The target is an outer membrane protein.

Target sequence: MCNDRYILRVSDKSPMFDWRGWWLLAPMQGLTDVEKEAYVYTKEEIEDSLYLTDNIKNGIFECKLKGEEE

Starting minibinder sequence: MSKREEYEALKKEALEKVDALIKELGVKDEDELAKALVAYGMGADKAMYIQTLAIRLKNNPNEKVNDVFLYNTRKLIEYLEEAKAVVEAKMNN

Backbone model:
């Protein structure tokens, strides 16, 4: 079983211009401009969210694989 | 009530609330609604949630209705009620 971990970034395609390049914190806990503060999502957390999956599919959120070294 | 029937009811409620906010704020679409909600003081992540799910519900023929989909639609309604409160608070001060 893959134990991939992800962090999520608001892409340059987002109509929310002021948050482009910002990173997602834990669900609905806001955004940060500091990559190291980004919440580390599991695959299951992403797949259980239509919000996250739709935005990743459409390129609005950029999903970055962190690997397993957490 | 079947999951399909519950979804259709939730979808109708959610889209009516979205359309009411769009009309009240005088914006043209869900993207502009999200921007306006942030300007009124709503968190950007919740505004983006509204934007994403409203567009999904309007444009996507849902081939599968499951507990995850219902949960996400119920959260949309919660955030739409929050959005209405934020707009009303700003308009009353």

All structures and binding outcomes here are computed predictions, not measurements.

Design 1 mutates binder lysine 46 to valine, methionine 48 to isoleucine and asparagine 72 to lysine. Lys46 rests on target Met28, Met48 meets target Met16 and Tyr51, and Asn72 hydrogen-bonds to the backbone of target Asp48 and Leu50. Under these mutations, predicted binding is far worse. No reliable pose emerges, and the cause cannot be assigned to any one change. The starting design remains the incumbent, the base for further mutations.

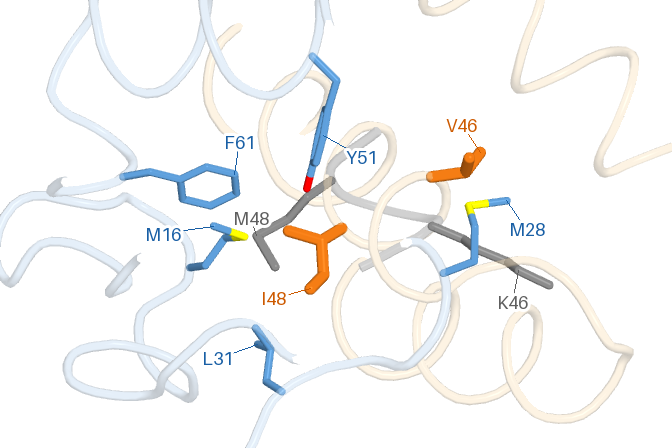
Methionine 48 to isoleucine and lysine 46 to valine, old side chains gray and new ones orange, with target Met16, Met28 and Tyr51 in blue. Each close-up shows one of several predicted models, with close polar atoms joined by dashes; the text goes by what most predictions agree on, which may be fewer bonds.

Design 2 mutates lysine 35 to glutamate. Lys35, in helix 2, touches target Pro15 and hydrogen-bonds to its backbone. Carrying glutamate, the modelled complex appears less stable than the incumbent. The pose is uncertain, but glutamate cannot donate a hydrogen bond as lysine does, which may explain the loss.

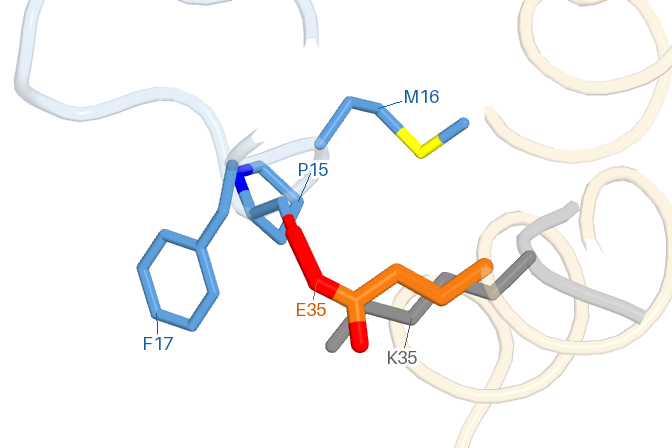
Lysine 35 to glutamate, with target Pro15, Met16 and Phe17.

Design 3 mutates tyrosine 71 to arginine. Tyr71, in helix 4, has no lasting contact with the target. Relative to the incumbent, predicted binding for this entry improves. Arg71 only brushes target Asp48, though attraction between their opposite charges plausibly helps. Design 3 becomes the incumbent.

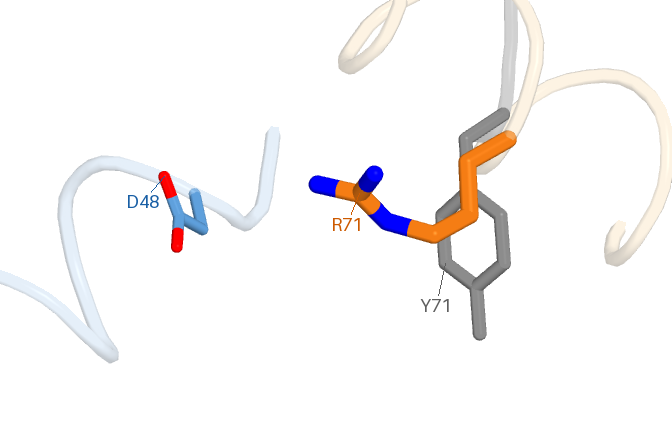
Tyrosine 71 to arginine, with target Asp48.

Design 4 mutates tyrosine 49 to glycine, phenylalanine 69 to tryptophan and arginine 71 to lysine. Tyr49 lies against target Met28 and Tyr51, Phe69 meets target Leu50, and Arg71 grazes target Asp48. The model says these mutations greatly weaken the interface. It finds no dependable pose. Glycine probably contributes, since it removes an aromatic packing surface and tends to destabilize helices.

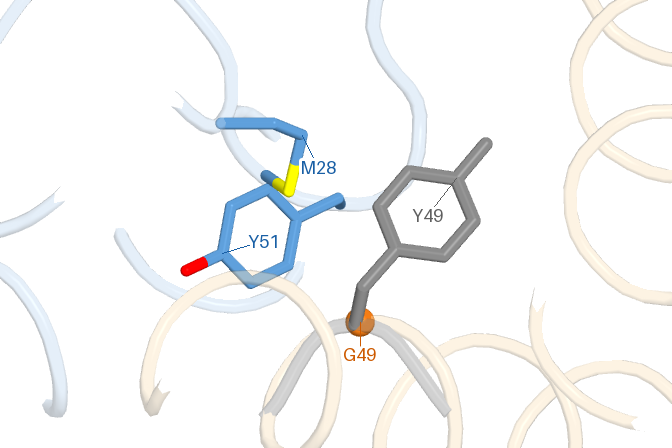
Tyrosine 49 to glycine, overlaid on the incumbent's pose, with target Met28 and Tyr51.

Design 5 mutates aspartate 31 to leucine and tyrosine 79 to isoleucine. Asp31 sits against target Pro15, and Tyr79 against target Met28. In terms of predicted binding, the pair makes the binder superior to the incumbent. Both new residues keep the same partners. Binder Met48 gains target Phe61, and binder Asp45 gains a backbone hydrogen bond to target Tyr51, while some packing on target Pro15, Met16 and Leu50 lapses elsewhere. Leucine likely suits the nonpolar proline ring better than a carboxylate does, but either mutation could be responsible. Both carry forward.

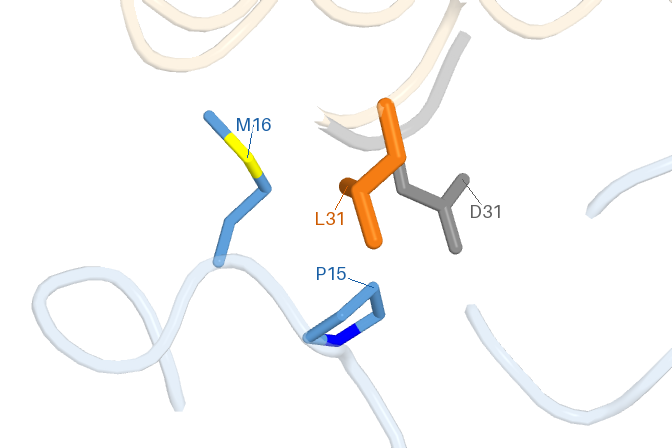
Aspartate 31 to leucine, with target Pro15 and Met16.

Design 6 mutates alanine 44 to phenylalanine. Ala44, in helix 3, rests on target Trp19. Under this mutation, computed binding is worse. The ring reaches target Val10, Met16, Trp19, Leu31 and Phe61, but binder Met48 loses target Phe61, and binder Asp45 trades its bond to target Tyr51 for one to the Met28 backbone. The added bulk seems to disturb its neighbors' fit.

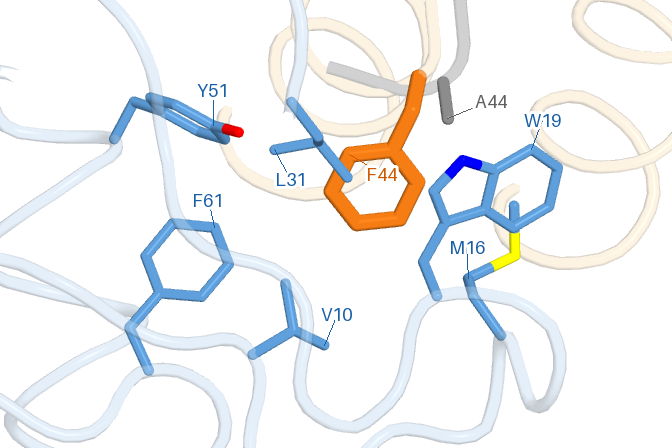
Alanine 44 to phenylalanine, with target Val10, Met16, Trp19, Leu31 and Phe61.

Design 7 mutates tyrosine 49 to valine and arginine 56 to lysine. Tyr49 contacts target Met28 and Tyr51, and Arg56 forms a salt bridge with target Asp54. Carrying both, the modelled complex appears much less stable than the incumbent. Its geometry is unresolved. Valine may be too small to replace the ring, and lysine, though still positive, lacks arginine's reach and broad hydrogen-bonding head.

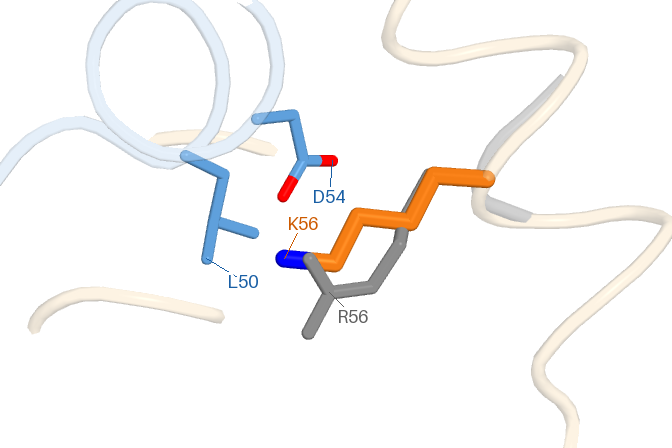
Arginine 56 to lysine, overlaid on the incumbent's pose, with target Leu50 and Asp54.

Design 8 mutates alanine 34 to leucine, alanine 44 to isoleucine and leucine 53 to isoleucine. Ala34 grazes target Met16, Ala44 meets target Trp19, and Leu53 covers target Leu50 and Tyr51. For this entry, predicted binding deteriorates sharply. Leu34 and Ile44 both press on target Met16, Ile44 also meets target Trp19 and Leu31, and Ile53 keeps its partners. Binder Met48 loses target Met16, and binder Asp45 and Asn72 lose some hydrogen bonding, which suggests crowding.

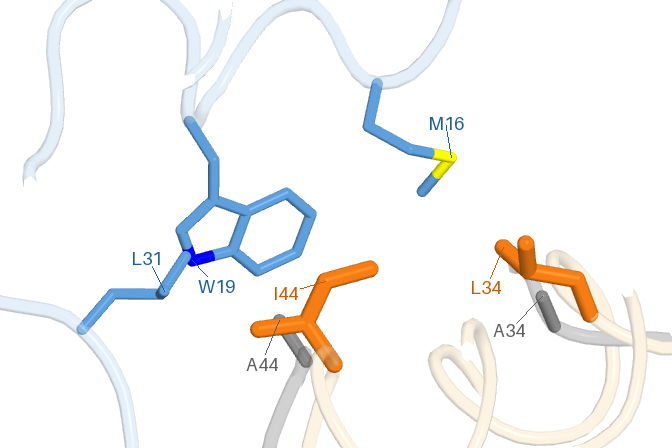
Alanine 44 to isoleucine and alanine 34 to leucine, with target Met16, Trp19 and Leu31.

Design 9 mutates tyrosine 49 to phenylalanine, phenylalanine 69 to valine and isoleucine 79 to leucine. Tyr49 touches target Met28 and Tyr51, Phe69 target Leu50, and Ile79 target Met28. The model says the set strengthens the interface. Phe49 keeps both partners, so the hydroxyl looks dispensable, while Val69 and Leu79 only skim theirs. Binder Arg56 shifts its packing to target Leu50, and binder Arg71 is salt-bridged to target Asp48 in this pose. The contacts do not clearly explain the gain. All three mutations enter the incumbent.

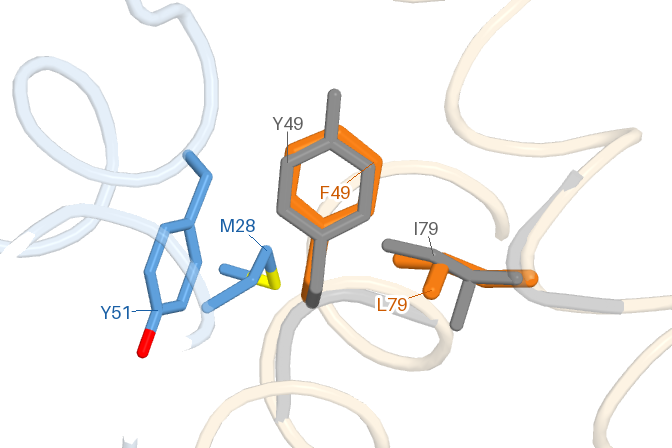
Tyrosine 49 to phenylalanine and isoleucine 79 to leucine, with target Met28 and Tyr51.

Design 10 mutates leucine 31 to methionine, lysine 35 to glutamine and valine 38 to phenylalanine, all in helix 2. Binder Leu31 rests on target Pro15, Lys35 grazes target Pro15 and Met16, and Val38 grazes that same methionine. In terms of expected binding, the result is far inferior to the incumbent. Met31 spans target Pro15 and Met16, Gln35 brushes the latter, and Phe38 reaches target Trp19. These contacts leave the drop unexplained.

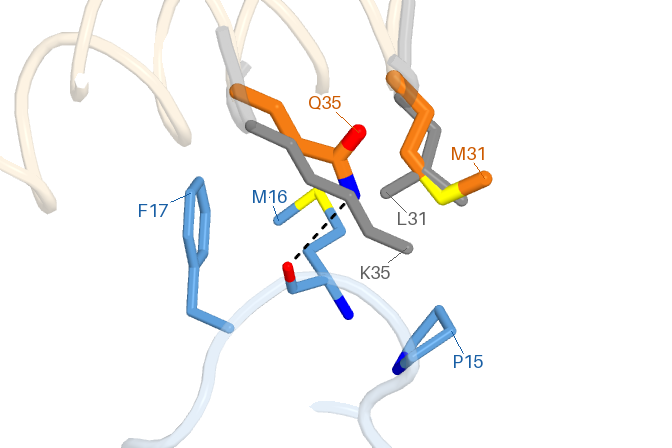
Leucine 31 to methionine and lysine 35 to glutamine, with target Pro15, Met16 and Phe17.

Design 11 mutates methionine 48 to isoleucine, threonine 52 to asparagine and asparagine 72 to leucine. Met48 nestles among target Met16, Tyr51 and Phe61. Thr52 touches target Tyr51 and hydrogen-bonds to target Asn55, while Asn72 bonds to the target backbone. Under these mutations, predicted binding is far worse. The binder cannot be placed reliably. Leucine's side chain forms no hydrogen bonds, and branched isoleucine may fit poorly where flexible methionine sits.

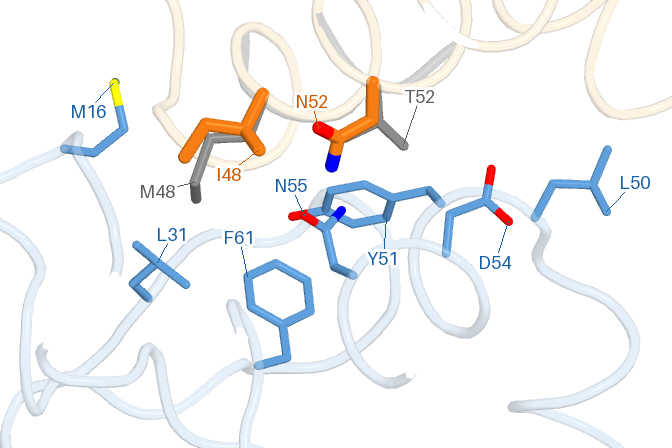
Methionine 48 to isoleucine and threonine 52 to asparagine, overlaid on the incumbent's pose, with target Met16, Tyr51, Asn55 and Phe61.

Design 12 mutates aspartate 45 to valine, leucine 53 to phenylalanine and leucine 79 to glutamate. Asp45 hydrogen-bonds to the backbone of target Gln29 and Gly30, Leu53 covers target Leu50 and Tyr51, and Leu79 skims target Met28. Carrying these changes, the computed complex appears far less stable than the incumbent. No convincing pose results. Possible causes are lost hydrogen bonds, excess bulk and a charge beside the target's methionine.

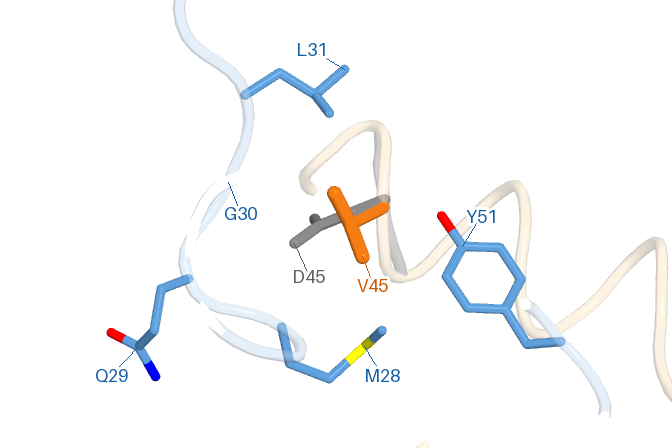
Aspartate 45 to valine, overlaid on the incumbent's pose, with target Met28, Gln29 and Gly30.

Design 13 mutates aspartate 45 to serine, threonine 52 to asparagine and asparagine 72 to lysine. The original residues hydrogen-bond, respectively, to the target's Gln29 and Gly30, its Asn55, and its Asp48 and Leu50. Relative to the incumbent, predicted binding for this entry deteriorates severely. The new contacts are uncertain. All the replacements are polar, which suggests that polarity is not enough without matching length and geometry.

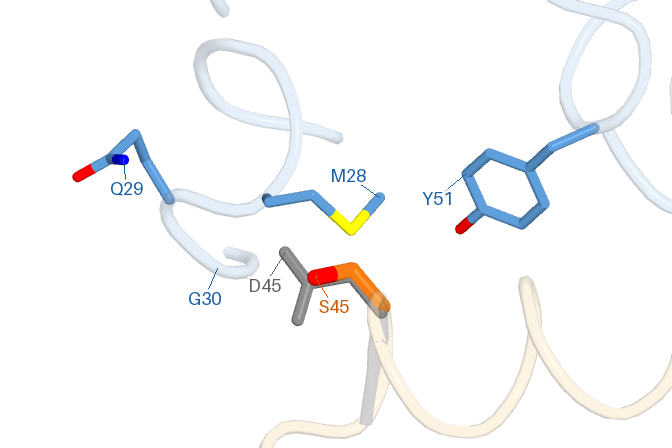
Aspartate 45 to serine, overlaid on the incumbent's pose, with target Met28, Gln29 and Gly30.

Design 14 mutates methionine 48 to alanine and asparagine 72 to glycine. Met48 contacts target Met16, Tyr51 and Phe61, and Asn72 holds the backbone of target Asp48 and Leu50. The model says the pair greatly weakens the interface. Ala48 scarcely reaches target Tyr51, and Gly72 has no stable partner. Lost packing and lost hydrogen bonds are the likely causes, in unknown proportion.

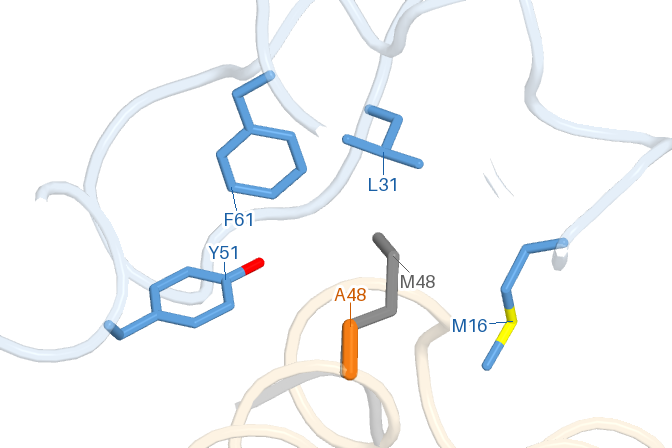
Methionine 48 to alanine, with target Met16, Tyr51 and Phe61.

Design 15 mutates leucine 31 to valine, valine 38 to phenylalanine and asparagine 72 to histidine. Binder Leu31 meets target Pro15, Val38 brushes target Met16, and Asn72 bonds to target Asp48 and Leu50. In terms of predicted binding, this binder is far inferior to the incumbent. Val31 keeps target Pro15, and Phe38 meets target Trp19. His72 lies on target Ser49 and Leu50, bonding only to the latter's backbone. Target Asp48 also loses binder Val68 and its salt bridge with binder Arg71, so histidine may fit this loop poorly. Phe38, shared with design 10, is also suspect.

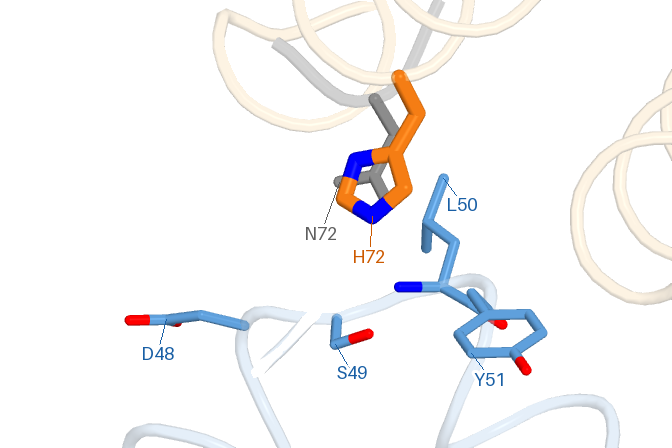
Asparagine 72 to histidine, with target Asp48, Ser49 and Leu50.

Design 16 mutates methionine 48 to aspartate, phenylalanine 49 to valine and arginine 71 to histidine. Met48 and Phe49 together cover target Met16, Met28, Tyr51 and Phe61, while Arg71 pairs with target Asp48. Under these mutations, computed binding is far worse. No pose is trustworthy. The set presumably puts a charge into a hydrophobic patch, shrinks the packing surface and gives up a salt bridge.

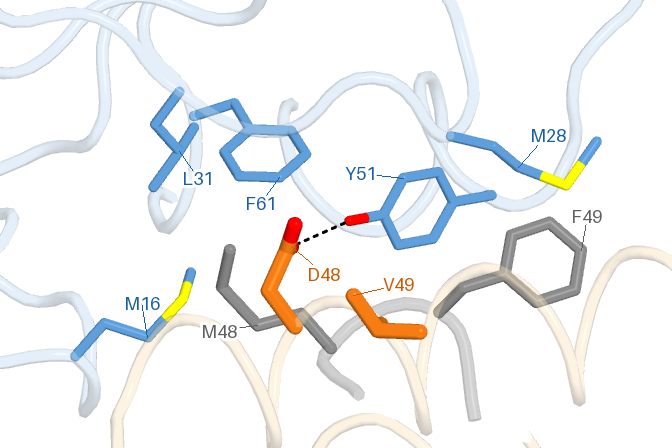
Methionine 48 to aspartate and phenylalanine 49 to valine, with target Met16, Met28, Tyr51 and Phe61.

Design 17 mutates valine 38 to methionine, arginine 56 to histidine and asparagine 72 to isoleucine. Val38 grazes target Met16, Arg56 touches target Leu50 and pairs with target Asp54, and Asn72 bonds to the target backbone. Carrying these mutations, the modelled complex appears much less stable than the incumbent. The binder's placement is unclear. Mostly neutral histidine probably forfeits the salt bridge, and isoleucine cannot replace the amide's hydrogen bonds.

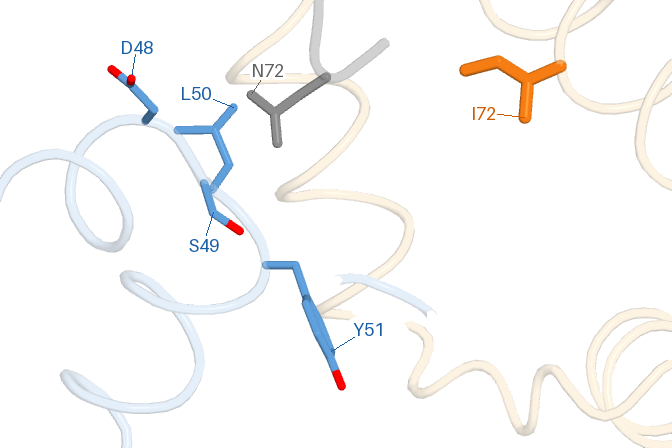
Asparagine 72 to isoleucine, overlaid on the incumbent's pose, with target Asp48, Ser49 and Leu50.

Design 9 is the best overall, with a confidently modelled interface and predicted binding far better than the start. It carries aspartate 31 to leucine, tyrosine 49 to phenylalanine, phenylalanine 69 to valine, tyrosine 71 to arginine and tyrosine 79 to leucine.

Final sequence: MSKREEYEALKKEALEKVDALIKELGVKDELELAKALVAYGMGADKAMFIQTLAIRLKNNPNEKVNDVVLRNTRKLIELLEEAKAVVEAKMNN

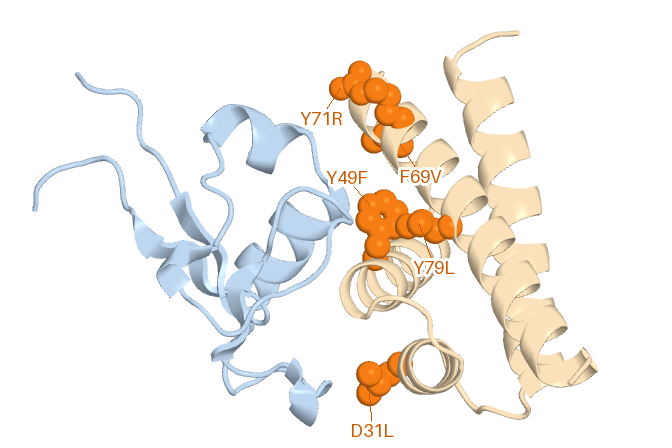
The final complex, target pale blue and binder pale orange, with side chains that differ from the start as orange spheres.

The predictions favor a hydrophobic center on binder helix 3: flexible Met48 against target Met16, Tyr51 and Phe61, an aromatic ring at 49 against target Met28 and Tyr51, and Leu53 over target Leu50 and Tyr51. Around it they favor short polar side chains, with Asp45 and Asn72 bonding to the backbone of target loops and Thr52 to target Asn55. Arginines at 56 and 71 complement target Asp54 and Asp48, and leucine at 31 suits target Pro15. Aliphatic residues can replace the rings at binder 69 and 79.

The predictions disfavor bulk at binder 44 and glutamate at 35. Every design that enlarges binder Val38, removes the ring at 49, or replaces Asp45, Met48, Thr52, Leu53, Arg56 or Asn72 also ranks far lower, although those mutations always come in groups and their separate costs remain uncertain.